A three-helix minibinder against a winged helix-turn-helix protein

A lone histidine sits among the leucines and basic side chains of the binding site on our target, a winged helix-turn-helix domain-containing protein from Bacillales. All structures here are modeled, so every effect on binding is a prediction, not a measurement.

The target: IWPHSEEEDEPSLQLYRLLRSLSEKSRLRILHFLRSEPRTFIEVVRHLGISKGITHDHIFNLRCAGLLNVHVVGETVSTYSLRVERIQQIEQGLFDYLGMNPSRLSIPVNEIV

The 63-residue starting binder: GKSIEEQLKEAKEEFEKLSIDEAIDKFSELVKKLFSSNPDLNEIIAQFALFVLRKIINKEFSQ

Backbone model:
Amino acid sequence: IWPHSEEEDEPSLQLYRLLRSLSEKSRLRILHFLRSEPRTFIEVVRHLGISKGITHDHIFNLRCAGLLNVHVVGETVSTYSLRVERIQQIEQGLFDYLGMNPSRLSIPVNEIV
Amino acid sequence: GKSIEEQLKEAKEEFEKLSIDEAIDKFSELVKKLFSSNPDLNEIIAQFALFVLRKIINKEFSQ
């Protein structure tokens, strides 16, 4: 990436790229598993039923996206949990950027979604 | 005809019935549509993509 790209890249493009990254199904299953309580790395591995290496990569990507809180005991990561407020920020940012004239639909909603 | 508000409500009710596996697939589908078609539709598609995401992460949907 690029430093000035921040160009304050348009918020909808940044959010779209994040949403597209979340379309990876294993990452969505991790988020779902974390919805109610913190989980250890091994619990996530067992839940997904895939290798530790792949699970680590998914968790790393989710951490880099700011979607997880990390809980440390001593010097060791103990558990991961959802950073729900981050998802709320994503939702608000997307609607602030995109939501201009939803009432102008020319076709039924059920054909759109 | 149904108003837009009524149509949105009905669609949300149908989305609430999805299983978690169906919701994961639907989210992927909606994201693929976002920004790839008519810009006037993006807000609706985004609303529903985020509604589905909330279902995936909301502990009230524990299936």

The binder's second helix runs along the target from Y16 to that histidine, H32. Its third covers target I87 through L98, and its first meets the target's C-terminal tail. Mutations are always in the binder, and each mutant is compared with the reference, the best design so far.

According to the prediction, I4→Y/I24→L/E43→P makes the binder worse at holding the target. Y4 extends from target L105 to P102 and V109, and L24 keeps the isoleucine's partners. But P43 loses the glutamate's hydrogen bond to the backbone of target M100, and proline may also distort the third helix.

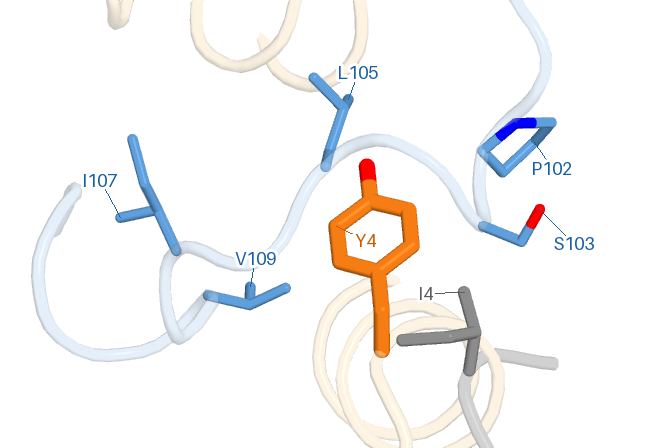
I4→Y near target P102, L105 and V109, with the old side chain gray, the new one orange and target residues blue. Dashes in these pictures mark polar contacts in a single prediction; the text counts only contacts that most of the models share.

Versus the reference, I20→A/D21→E/I57→L/F61→Y is predicted to bind far worse. Before, I20 touches target H32, and I57 nestles against target L31, L82 and I87. The mutant cannot be placed reliably, so I can't say which change is responsible.

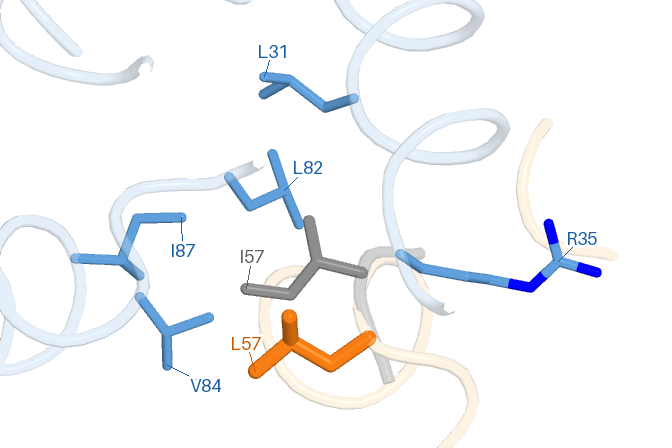
I57→L, overlaid on the reference pose, with target L31, L82 and I87.

I20→F/K26→Q yields a much looser binder in the model. The phenylalanine keeps target H32 and adds R29, while Q26 gives up a faint contact with target V113. The binder shifts, and its first helix loses target L105 and V109, which may outweigh the ring's extra reach.

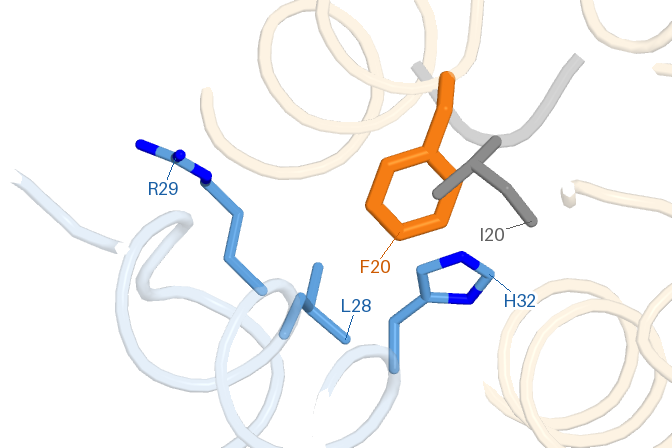
I20→F with target L28, R29 and H32.

Judged against the reference, D21→E/S28→I has a firmer predicted hold. E21 preserves the salt bridge to target R29. Position 28 trades a hydrogen bond to the backbone of target S23 for packing against S23, E24, K25 and L28. I suspect the added nonpolar surface helps, though neither mutation is tested alone. This pair becomes the reference.

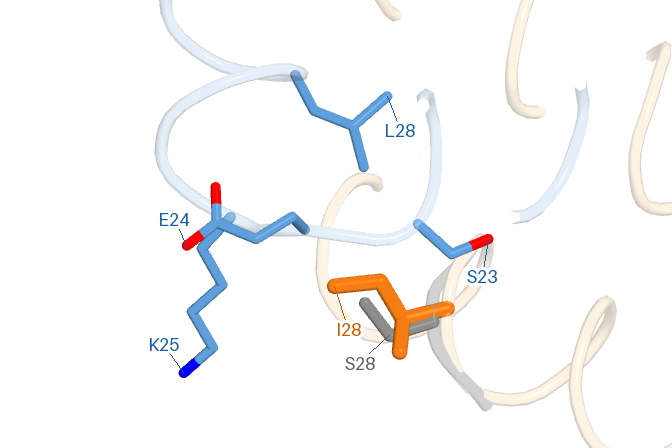
S28→I with target S23, E24, K25 and L28.

Given I24→E/F35→I/D40→E/Q63→Y, the binder is expected to bind far worse. No dependable pose emerges. I24 normally lies against target K25, L28 and R29, and despite the basic neighbors, a carboxylate may be a poor cover for that leucine. The aromatic ring beside target Y16 goes too.

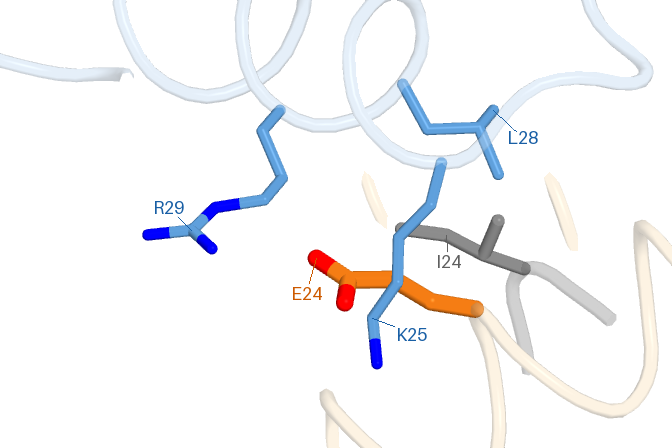
I24→E with target K25, L28 and R29.

My read on Q7→R/A46→N/I57→L/F61→P is a large loss in predicted affinity. In the reference, Q7 hydrogen-bonds to the backbone of target V109, and A46 sits against target L94, an awkward neighbor for asparagine. The mutant's placement is too uncertain to reveal new contacts.

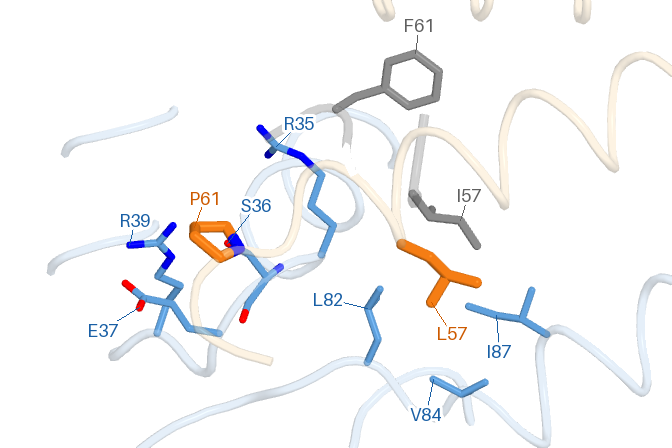
I57→L/F61→P, overlaid on the reference pose, near target R35, L82 and I87.

The prediction has I20→E/F35→P/D40→Q making the binder much worse at holding the target. E20 lets go of target H32, and position 40 is disengaged before and after. P35 still touches target Y16, but proline could disturb the second helix, whose I24 loses target R29.

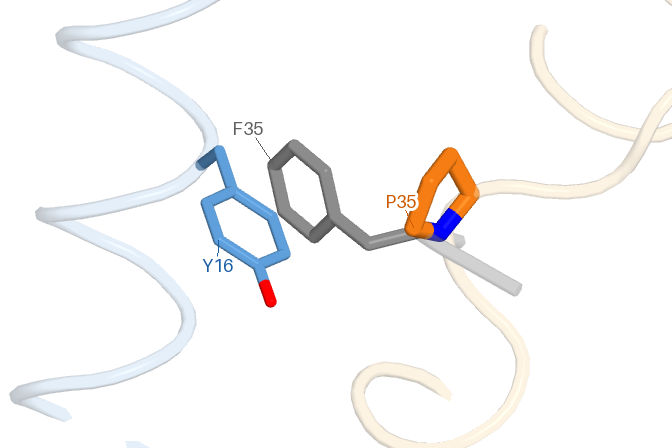
F35→P with target Y16, the old binder overlaid on the new pose.

Versus the reference, K26→Q/D40→G/R54→Q/K59→R is expected to bind worse. Q54 touches target E91 without the arginine's salt bridge, R59 stays against target R35, and Q26 and G40 make no lasting contact. The binder shifts and its first helix again loses hold of the target's tail, for no reason these contacts make clear.

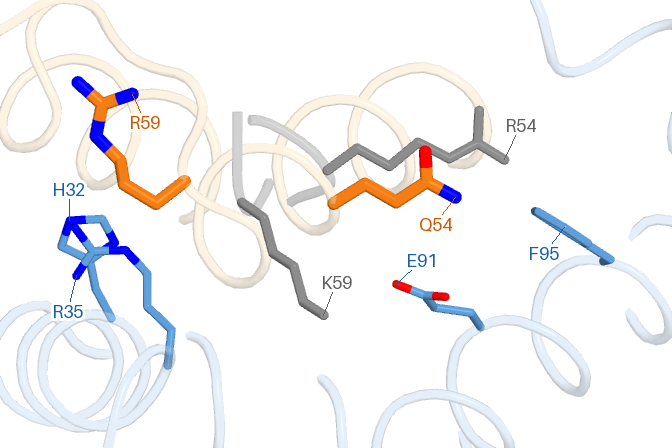
R54→Q/K59→R with target H32, R35, E91 and F95, the old binder overlaid on the new pose.

Applied to this binder, A49→Y/L50→V yields a far looser predicted complex. The tyrosine reaches target L19 and L94, which alanine does not, while the shorter V50 keeps target E91 but swaps L94 for F95. The pose moves, and contacts with target I107, I112 and V113 drop away. Perhaps the pair changes how the third helix seats.

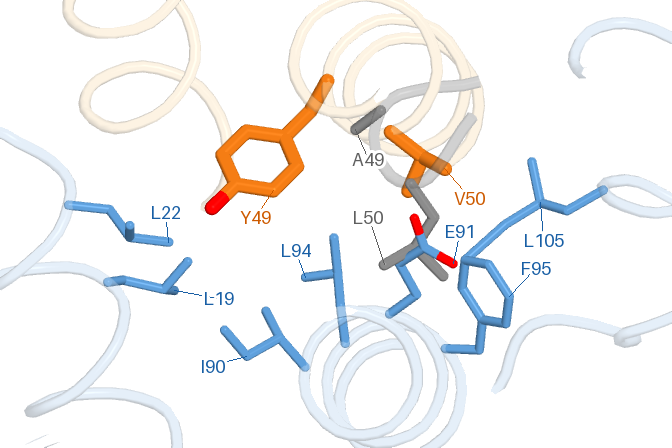
A49→Y/L50→V with target L19, E91, L94 and F95.

With I20→M/I24→L/L41→F/L53→Q, the computed hold is far looser than the reference's. All four positions normally touch the target, and the model cannot settle on a pose. Putting a polar glutamine where L53 meets target L22 is one plausible cost.

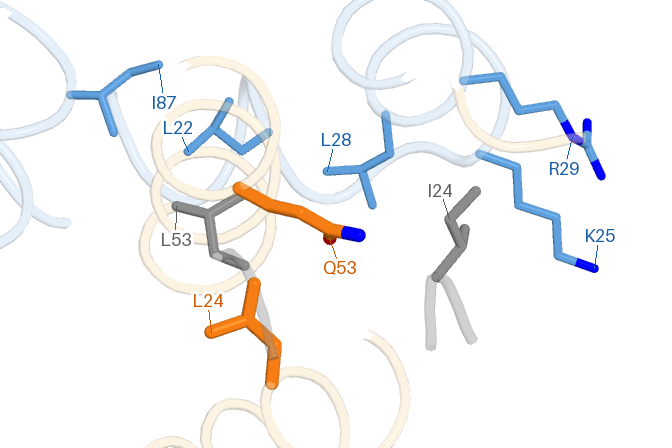
I24→L/L53→Q, overlaid on the reference pose, with target L22, K25, L28 and R29.

Given L41→N/E43→Q/K59→V, the binder is predicted to bind better. Position 41 moves from target I107 to I112, and Q43 keeps target L98. Position 59 leaves target R35, where lysine faces a like charge, for V84, I87 and Q88, a largely nonpolar patch that should suit valine. Binder E60 gains a backbone hydrogen bond to target Q88, although R54 loses its salt bridge. All three mutations carry forward.

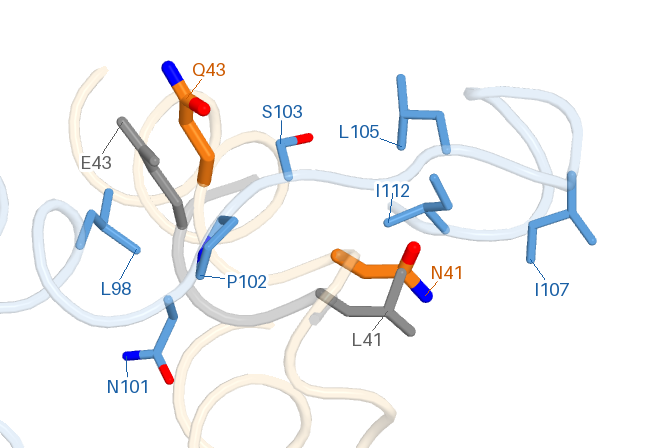
L41→N/E43→Q with target L98, I107 and I112.

I read I4→V/A46→S/S62→W as a loss in computed affinity. V4 keeps target L105, but the more polar S46 only grazes target L94. W62 touches target I87 in place of a backbone hydrogen bond to E91. The binder shifts and V59 loses target V84 and Q88, which the returning R54 salt bridge apparently cannot offset.

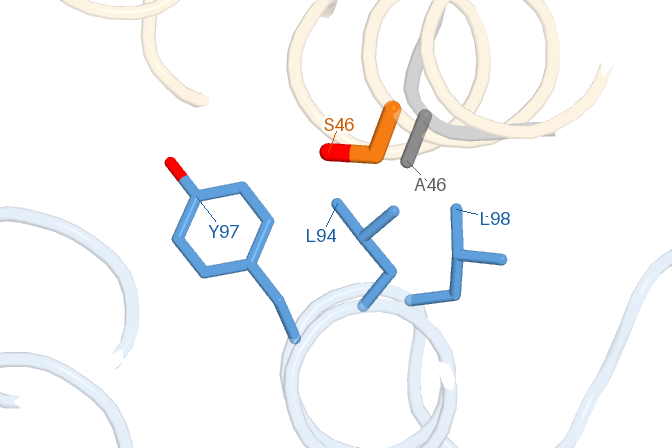
A46→S with target L94, Y97 and L98.

According to the prediction, L8→I/F27→R/S36→G makes the binder far worse at holding the target. There is no trustworthy pose, but F27 normally rests on target L22 and L28. An arginine there would bring charge onto two leucines in an already basic region, making it my main suspect.

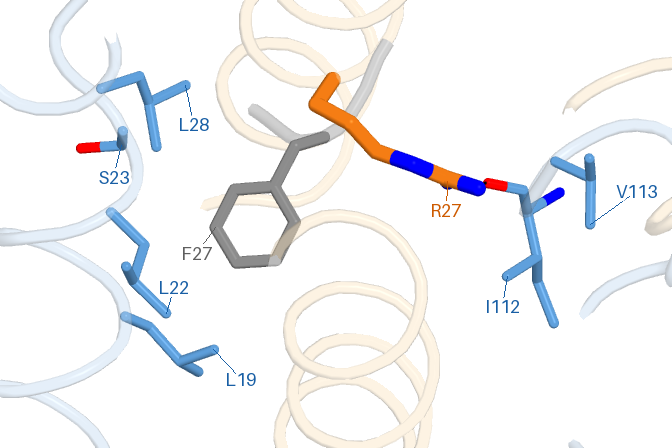
F27→R with target L19, L22, S23 and L28.

Against the reference, I24→V/K26→M/D40→I/N41→I is modeled to bind much worse. The smaller V24 keeps target K25 and L28 but loses R29. The other three substitutions engage nothing steadily, so position 41 gives up target I112. As with the earlier replacements of K26, the first helix slips on the target's tail, hinting at an indirect role for that lysine.

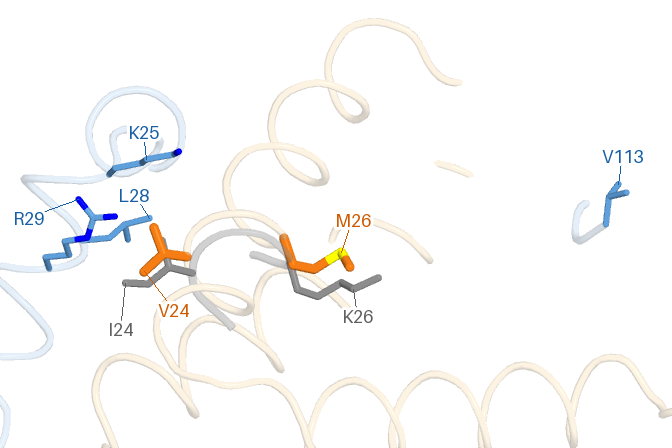
I24→V/K26→M with target K25, L28, R29 and V113.

D25→E/L34→R/I56→L yields a far looser binder, by prediction. E25 retains the salt bridge to target K25, and L56 keeps target H32 while adding L28. R34 loses the leucine's light contacts with target L19 and L94, and may be unwelcome near them. The shifted binder also loses contacts with target V109 and V113.

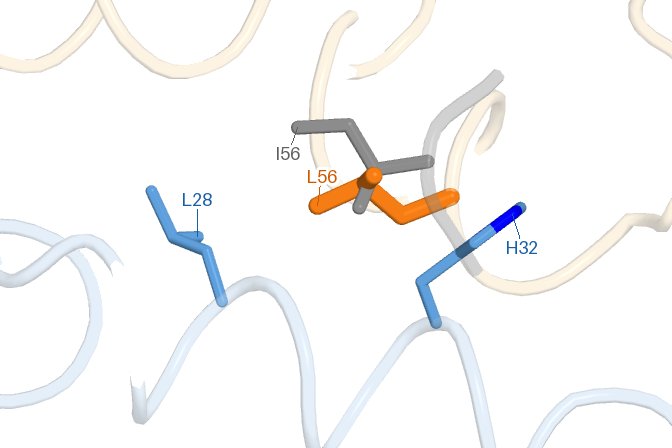
I56→L with target L28 and H32.

Judged against the reference, V31→F/F35→Q/A49→Y/I57→T has a firmer predicted hold. F31 spreads from target L19 to Y16, R20 and S23, while Q35 withdraws from Y16 and L19 and keeps W2. Y49 again reaches target L19 and L94, this time with L50 intact. T57 only brushes target L31 and I87, but binder L53 picks up I87. The new rings plausibly take over the coverage of target L19 from F35, and the set is kept.

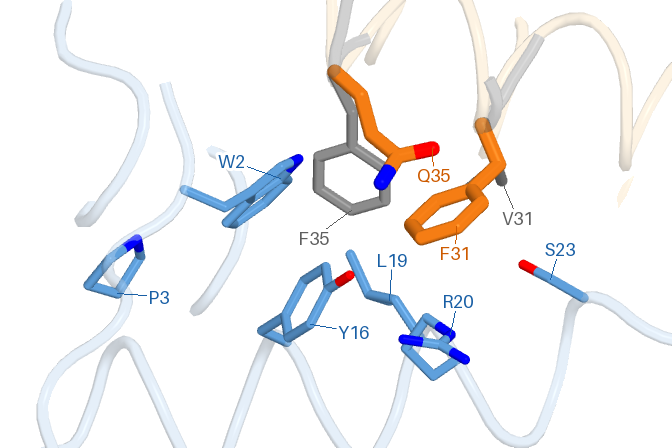
V31→F/F35→Q with target W2, Y16, L19, R20 and S23.

That mutant is the best design overall, with a confidently modeled interface and far better predicted binding than the start. It carries D21→E/S28→I/V31→F/F35→Q/L41→N/E43→Q/A49→Y/I57→T/K59→V.

Its sequence: GKSIEEQLKEAKEEFEKLSIEEAIDKFIELFKKLQSSNPDNNQIIAQFYLFVLRKITNVEFSQ

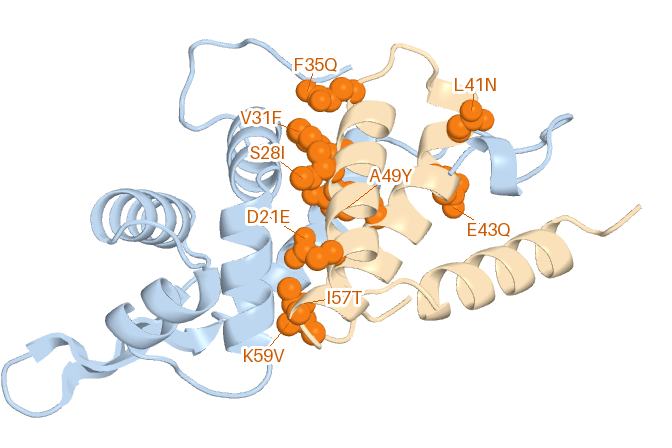
The final complex, target pale blue and binder pale orange, with side chains that differ from the start as orange spheres.

Because mutations come in groups, single-position preferences remain inferences. The predictions favor a nonpolar center on the binder: I24, F27 and I28 around target L28, aromatic rings at 31 and 49 over target L19, and L50 against target L94. At the edges they favor I20 and I56 on target H32, acids at 21 and 25 facing target R29 and K25, and valine at 59 against target V84 and I87. Binder Q7, F15, K33 and F48 hold the target's tail from V109 to V113.

The predictions argue against prolines in the helices, charges at binder positions 20, 24, 27 and 34, polar replacements for A46 or L53, and replacing K26. Above all, they disfavor a local gain in contact that shifts the binder off the target's tail.